The starting design was a nanobody of 112 residues, for which the model found no reliable position on the target. That target was a TrkA family potassium uptake protein from the Terrabacteria group, possibly a single domain of it.

Target sequence: MSQSLYILVVGCGRLGAALANRLSQLGHSVVVVDINEAAFRALSSDFGGFQQVGDAAELSVLRQADIHRADALLAVTGEDTLNLMVAQVARMVFQVSYRYRLADSLWIFVAR

Starting nanobody: EVQLVESGGGLVQAGGSLRLSCVASGITISLEVLAWYRQPPGNERDWVATIVDDETYYADSVKGRFTVSRDNAKNTLYLQMNSLEPEDTATYYCWDLLYMIWGQGTLVTVSS

Predicted complex (target, then binder):
């Protein structure tokens, strides 16, 4: 698996940071979005992606993260309602995509 | 080459138990985000359970009955399925998030 993907991780809590760190270690382009700048402390020192402070409930934040280019999006915040809203936006962006669930309200959308 | 190979499926009576295995090669299972999915006959794949950094997540339909775990020494993911019901009949798949790969599946049939 040598292809570099563009991956958007919404939420940088325990799960989101673990995912972002691993995806960056695999050589993917990762953008992590969290409303709380302090949450990015969970990212490893060798994290090679981008950090974006913002409220993912705002469409402009997802557009700044370039959601239309994303090969995958992970909606993994600690807020179930926010995850569902981000999942709906991702469904609209990834019209022909695979949808995978990680927990009750945690989702992955894959354009491929 | 990264591969996931499921095994342990079979025919079991309702109320019984099975343990499924997913042996990984080409990756170190302790560094991955892993999930079990199942595909009932004639239906889409449904999420069953996820393990990330020893935190586990379960679909409501399997909570209390199924346990996901891994053995790093054997590079193997497990799904312990107890109190099986006919509705658990499906092909069970192991999935790796970071490489976005599936195993070939193992069939579980629960008879009443």
């Amino acid at each position: 698996m040598s292809q570099s993907l563009y991956i958007l991780v919404v939420g940088c809590g325990r799960l989101g940071a673990a995912l972002a760190n691993r995806l960056s270690q695999l050589g993917h382009s990762v953008v992590v979005v969290d409303i709380n700048e302090a949450a990015f402390r969970a990212l490893s020192s060798d994290f090679g992606g981008f950090q974006q402070v913002g409220d993912a409930a705002e469409l402009s934040v997802l557009r700044q993260a370039d959601i239309h280019r994303a090969d995958a999006l992970l909606a993994v915040t600690g807020e179930d309602t926010l995850n569902l809203m981000v999942a709906q936006v991702a469904r609209m962006v990834f019209q022909v995509s695979y949808r995978y669930r990680l927990a009750d309200s945690l989702w992955i959308f894959v354009a491929r | 080459e990264v591969q996931l190979v499921e095994s342990g499926g079979g025919l079991v009576q309702a109320g019984g138990s099975l343990r499924l295995s997913c042996v990984a090669s080409g990756i170190t299972i302790s560094l991955e985000v892993l999930a079990w999915y199942r595909q009932p006959p004639g239906n889409e794949r449904d999420w069953v359970a996820t393990i990330v950094d020893d935190e586990t997540y379960y679909a409501d339909s399997v909570k209390g009955r199924f346990t996901v775990s891994r053995d790093n020494a054997k590079n193997t993911l497990y799904l312990q399925m107890n109190s099986l019901e006919p509705e658990d009949t499906a092909t069970y798949y192991c999935w790796d998030l970071l490489y976005m790969i599936w195993g070939q599946g193992t069939l579980v049939t629960v008879s009443s």

Residues are numbered sequentially along each chain, without an antibody numbering scheme. Each step made one mutation in the incumbent, the best nanobody so far, and was judged against it. Every structure here, and every gain, loss or tie, was calculated rather than measured.

The first step made Y99T in CDR3, replacing a tyrosine that had no assignable contacts. Predicted affinity was about the same. With the smaller threonine, the nanobody's placement remained uncertain.

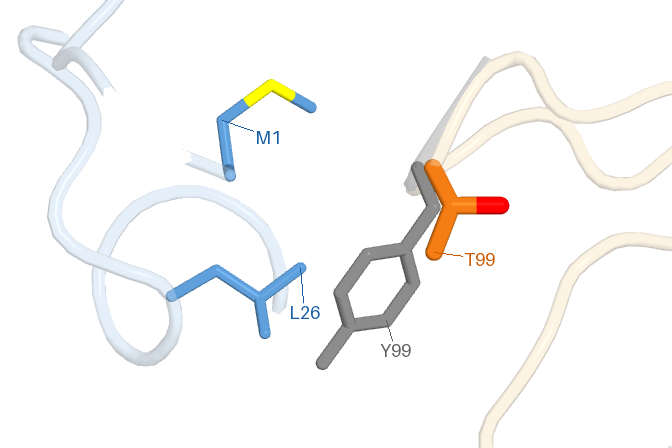
Y99T is shown with target M1 and L26, with the old side chain in gray, the new one in orange and target residues in blue. Only one of the repeated predictions is pictured each time, with dashes for its possible hydrogen bonds; the text counts only contacts that most of the models share.

D53M, in CDR2, exchanged an aspartate with no known partner for methionine. The variant was predicted to bind about as tightly as the incumbent. The methionine lay against A18 in a target helix, but that small nonpolar contact brought no clear benefit.

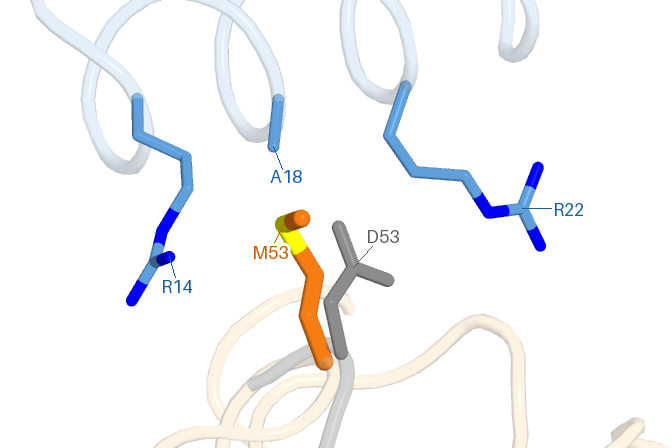
D53M is shown with target R14, A18 and R22.

Also in CDR2, Y57W enlarged an aromatic residue whose contacts were undefined. By the model, binding was about as likely as before. The tryptophan rested on target L15, a reasonable partner for a large ring, yet the mutation was not kept.

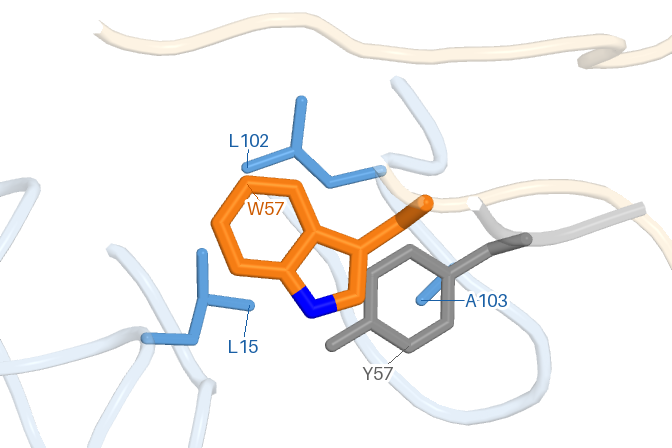
Y57W is shown with target L15, L102 and A103.

The next step, L98I, replaced a CDR3 leucine, likewise without established contacts, with its isomer. Predicted affinity hardly moved. Shifting the branch point of the side chain left the binding orientation unresolved.

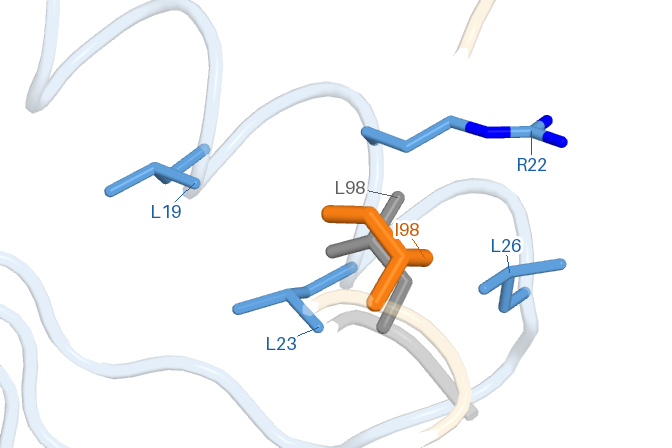
L98I is shown with target L19, R22, L23 and L26.

D53Y put tyrosine in place of the unpartnered CDR2 aspartate. This made no appreciable difference to predicted binding, and no dependable pose emerged. Neither replacement at this position suggested that its charge was the main obstacle.

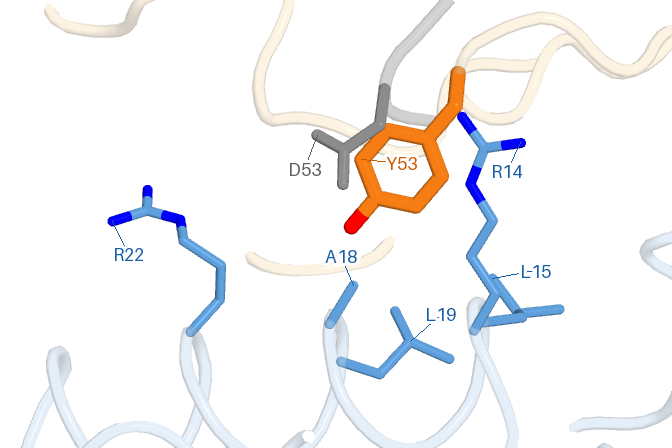
D53Y is shown with target R14, L15, A18, L19 and R22.

In CDR1, L31F substituted phenylalanine for a leucine that could not yet be placed against the target. The model rated the two designs about equally likely to bind. The ring gave the nanobody no definite seat.

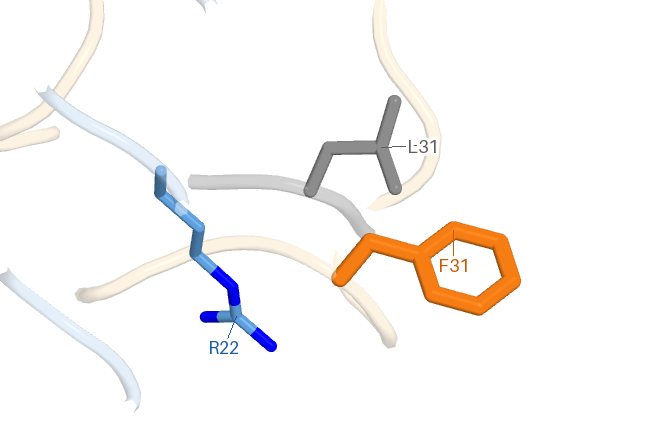
L31F is shown with target R22.

L97K introduced a positive charge into CDR3, at a leucine whose partners were unknown. Predicted affinity was lower. The pose stayed uncertain, so contacts could not explain the loss, although a charge in place of a hydrophobic group would be costly wherever it had to be buried.

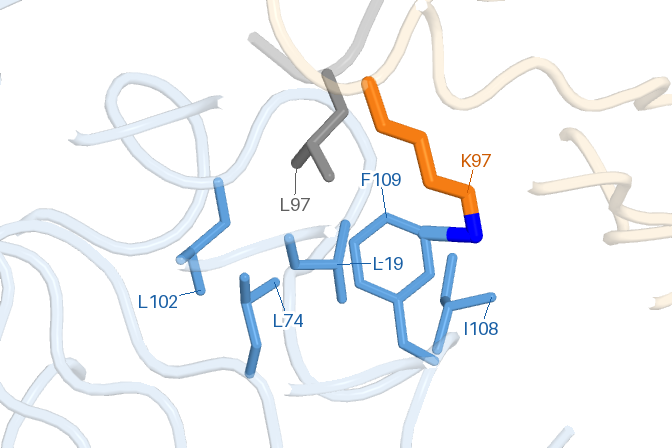
L97K is shown with target L19, L74, L102, I108 and F109.

L98V shortened the neighboring CDR3 leucine, still without assigned contacts. Predicted binding was essentially unchanged. The valine touched target L26, but the starting design remained the incumbent.

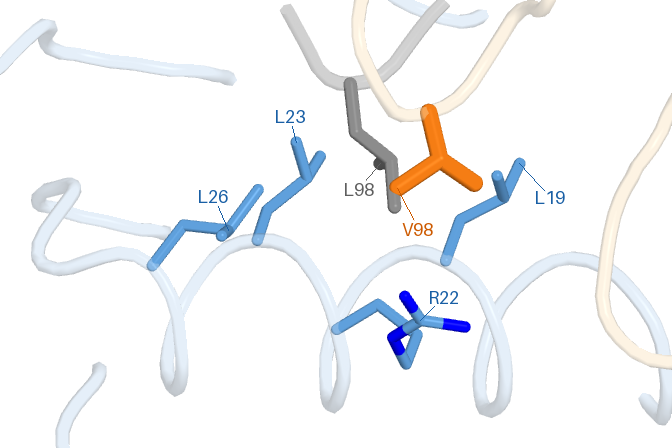
L98V is shown with target L19, R22, L23 and L26.

E55M replaced a CDR2 glutamate, which had no identifiable partner, with methionine. The nanobody was predicted to bind far more tightly, and it became the incumbent. In a now well-defined pose, M55 packed against R14 and L15 of the target. A flexible, uncharged side chain can cover both a leucine and the hydrocarbon stem of an arginine, whereas a carboxylate is expensive to strip of water. That probably explained why methionine suited this spot, despite the positive charge nearby.

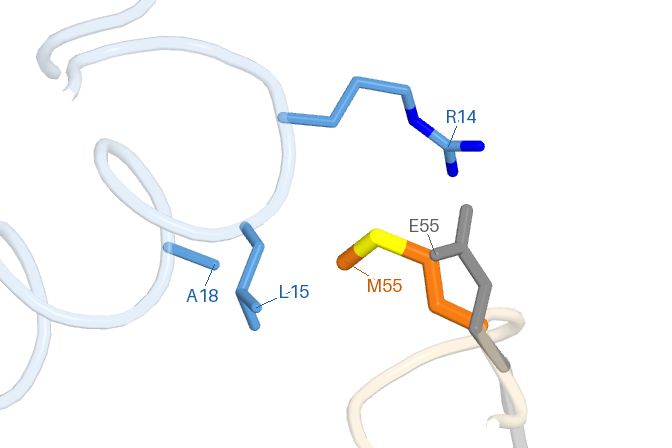
E55M is shown with target R14, L15 and A18.

In the new incumbent, CDR3 residue L98 lay against R22, L23 and L26 on the target helix, and L98R changed it to arginine. Predicted affinity fell sharply. The model could no longer place the nanobody with confidence. The likely cause was a positive charge forced against two leucines and beside another arginine.

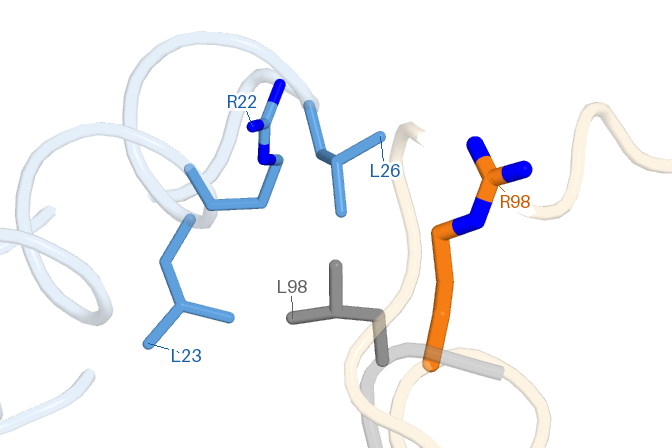
L98R is shown with target R22, L23 and L26.

V33A trimmed a CDR1 valine that packed against target L19. By the model, this variant was more likely to bind, and it was carried forward along with M55. The alanine only grazed L19, and nanobody framework residue W47 lost its contact with target D104. Lost contacts did not readily account for a gain, though the smaller side chain may have relieved crowding.

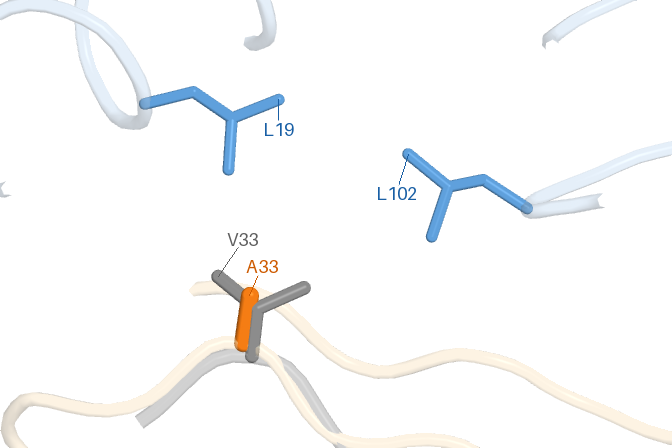
V33A is shown with target L19 and L102.

L98F placed an aromatic ring where the CDR3 leucine met target R22, L23 and L26. Predicted affinity was higher, and this design took over as the incumbent. F98 kept those partners and also reached target L19, which nanobody L97 ceased to touch. The broad ring presumably covered the hydrophobic face of the helix more completely than leucine had.

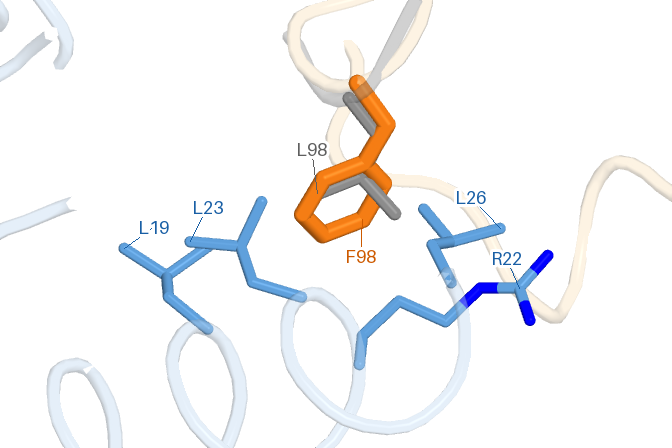
L98F is shown with target L19, R22, L23 and L26.

V52D put aspartate in place of a CDR2 valine that rested on target L15. The variant was predicted to bind much more weakly. Its pose became uncertain, plausibly because a short, charged side chain could neither pack favorably against the leucine nor reach away toward water.

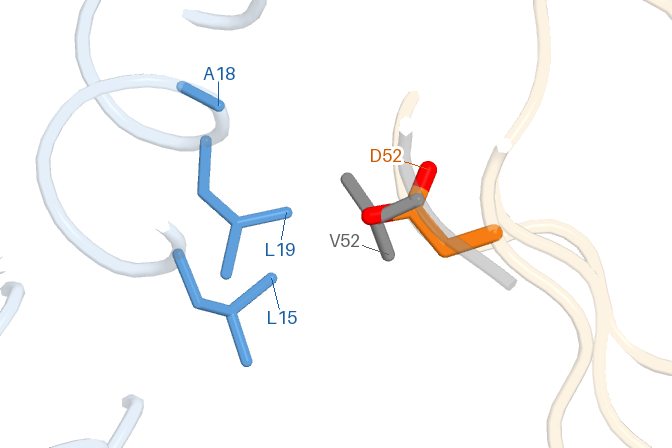
V52D is shown with target L15, A18 and L19.

L31I altered a CDR1 leucine that packed against target R22 and hydrogen-bonded to it through the backbone. Predicted affinity stayed about level, and the incumbent was retained. Isoleucine preserved the packing but not the hydrogen bond, which suggested that the bond contributed little or that its loss was offset.

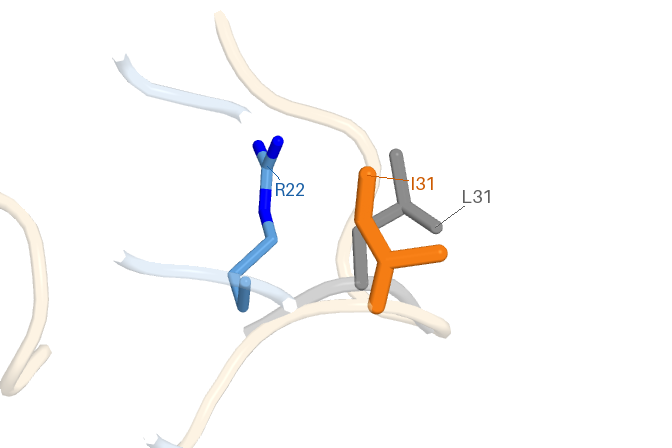
L31I is shown with target R22.

T50E changed a CDR2 threonine that packed against L102, on a target strand, and hydrogen-bonded to its backbone. The model judged binding far less likely. Glutamate still touched L102, but the hydrogen bond was gone. Elsewhere, nanobody E32 lost its salt bridge to target R22, nanobody Y57 left target L106, and nanobody M100 left target Y100. The longer, charged side chain apparently fitted poorly enough to disturb distant parts of the interface.

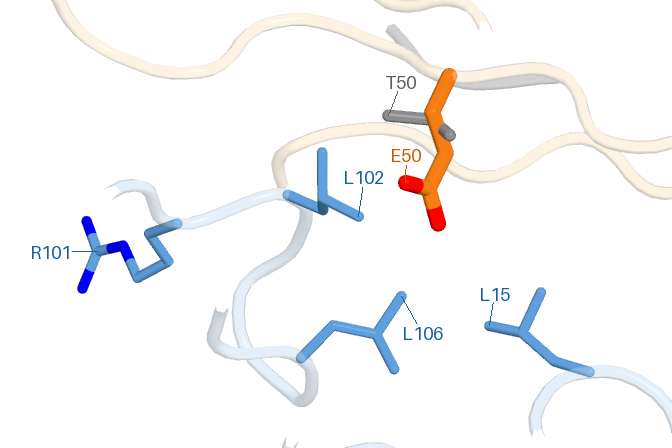
T50E is shown with target L15, R101, L102 and L106.

F98V reduced the CDR3 ring that spanned target L19, R22, L23 and L26 to a valine. Predicted affinity was much lower. V98 kept the other partners but lost L19, and the return of nanobody L97 to that residue did not compensate. Valine probably offered too little surface to replace the ring. Its earlier tie with leucine had come in a poorly placed nanobody, where differences in fit may have counted for little.

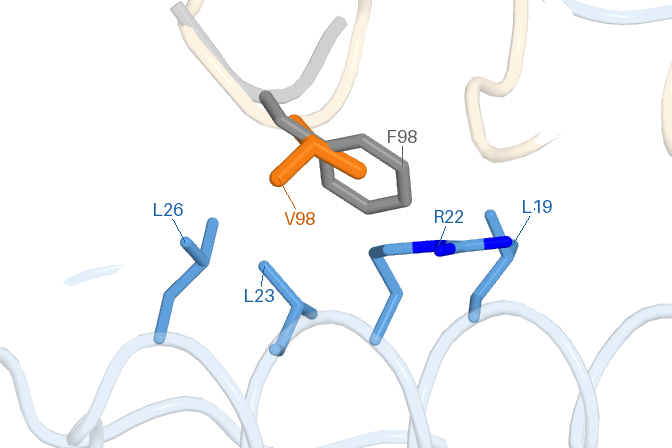
F98V is shown with target L19, R22, L23 and L26.

The best design overall carried E55M, V33A and L98F. It was predicted to bind far more tightly than the starting nanobody, through a confidently modelled interface.

Final nanobody: EVQLVESGGGLVQAGGSLRLSCVASGITISLEALAWYRQPPGNERDWVATIVDDMTYYADSVKGRFTVSRDNAKNTLYLQMNSLEPEDTATYYCWDLFYMIWGQGTLVTVSS

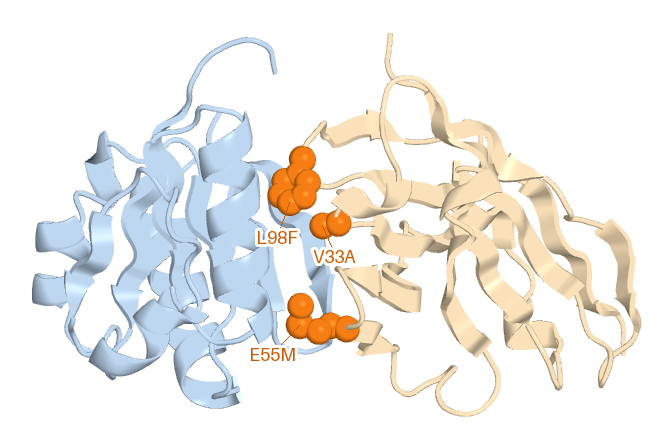
The final complex is shown with the target in pale blue, the nanobody in pale orange and the side chains that differ from the start as orange spheres.

The predictions favored a binder that covered a largely hydrophobic surface formed by a target helix and the adjacent strands. On the helix, target R14 and L15 were best met by methionine at nanobody position 55, with nonpolar V52 also against L15. Farther along, target L19, R22, L23 and L26 favored the large ring of phenylalanine at position 98, while small alanine was preferred to valine at position 33. Charged partners for the target arginines came from nanobody D54, paired with R14, and E32, paired with R22, although neither was tested by mutation.

On the strands, the predictions favored compact, hydrogen-bonding threonine over glutamate at nanobody position 50, facing target L102. Framework residues Y37 and W47 added hydrogen bonds to the target backbone at R101 and L102, respectively. Nanobody Y57 covered target L15, A103 and L106, and nanobody W95, L97, M100 and W102 together packed against target Y100, L102, I108 and V110. Nanobody D60 remained close to the like charge of target D104, a possible weakness that was not examined.

The changes to avoid, according to the model, were an acidic residue at nanobody position 50, 52 or 55, a basic one at 97 or 98, and shrinking the ring at 98 to valine. The favored pattern was well-fitted nonpolar side chains against the target's leucines, hydrogen bonds along its exposed strand backbone, and charges only where they had an opposite charge to pair with and no hydrophobic patch to cover.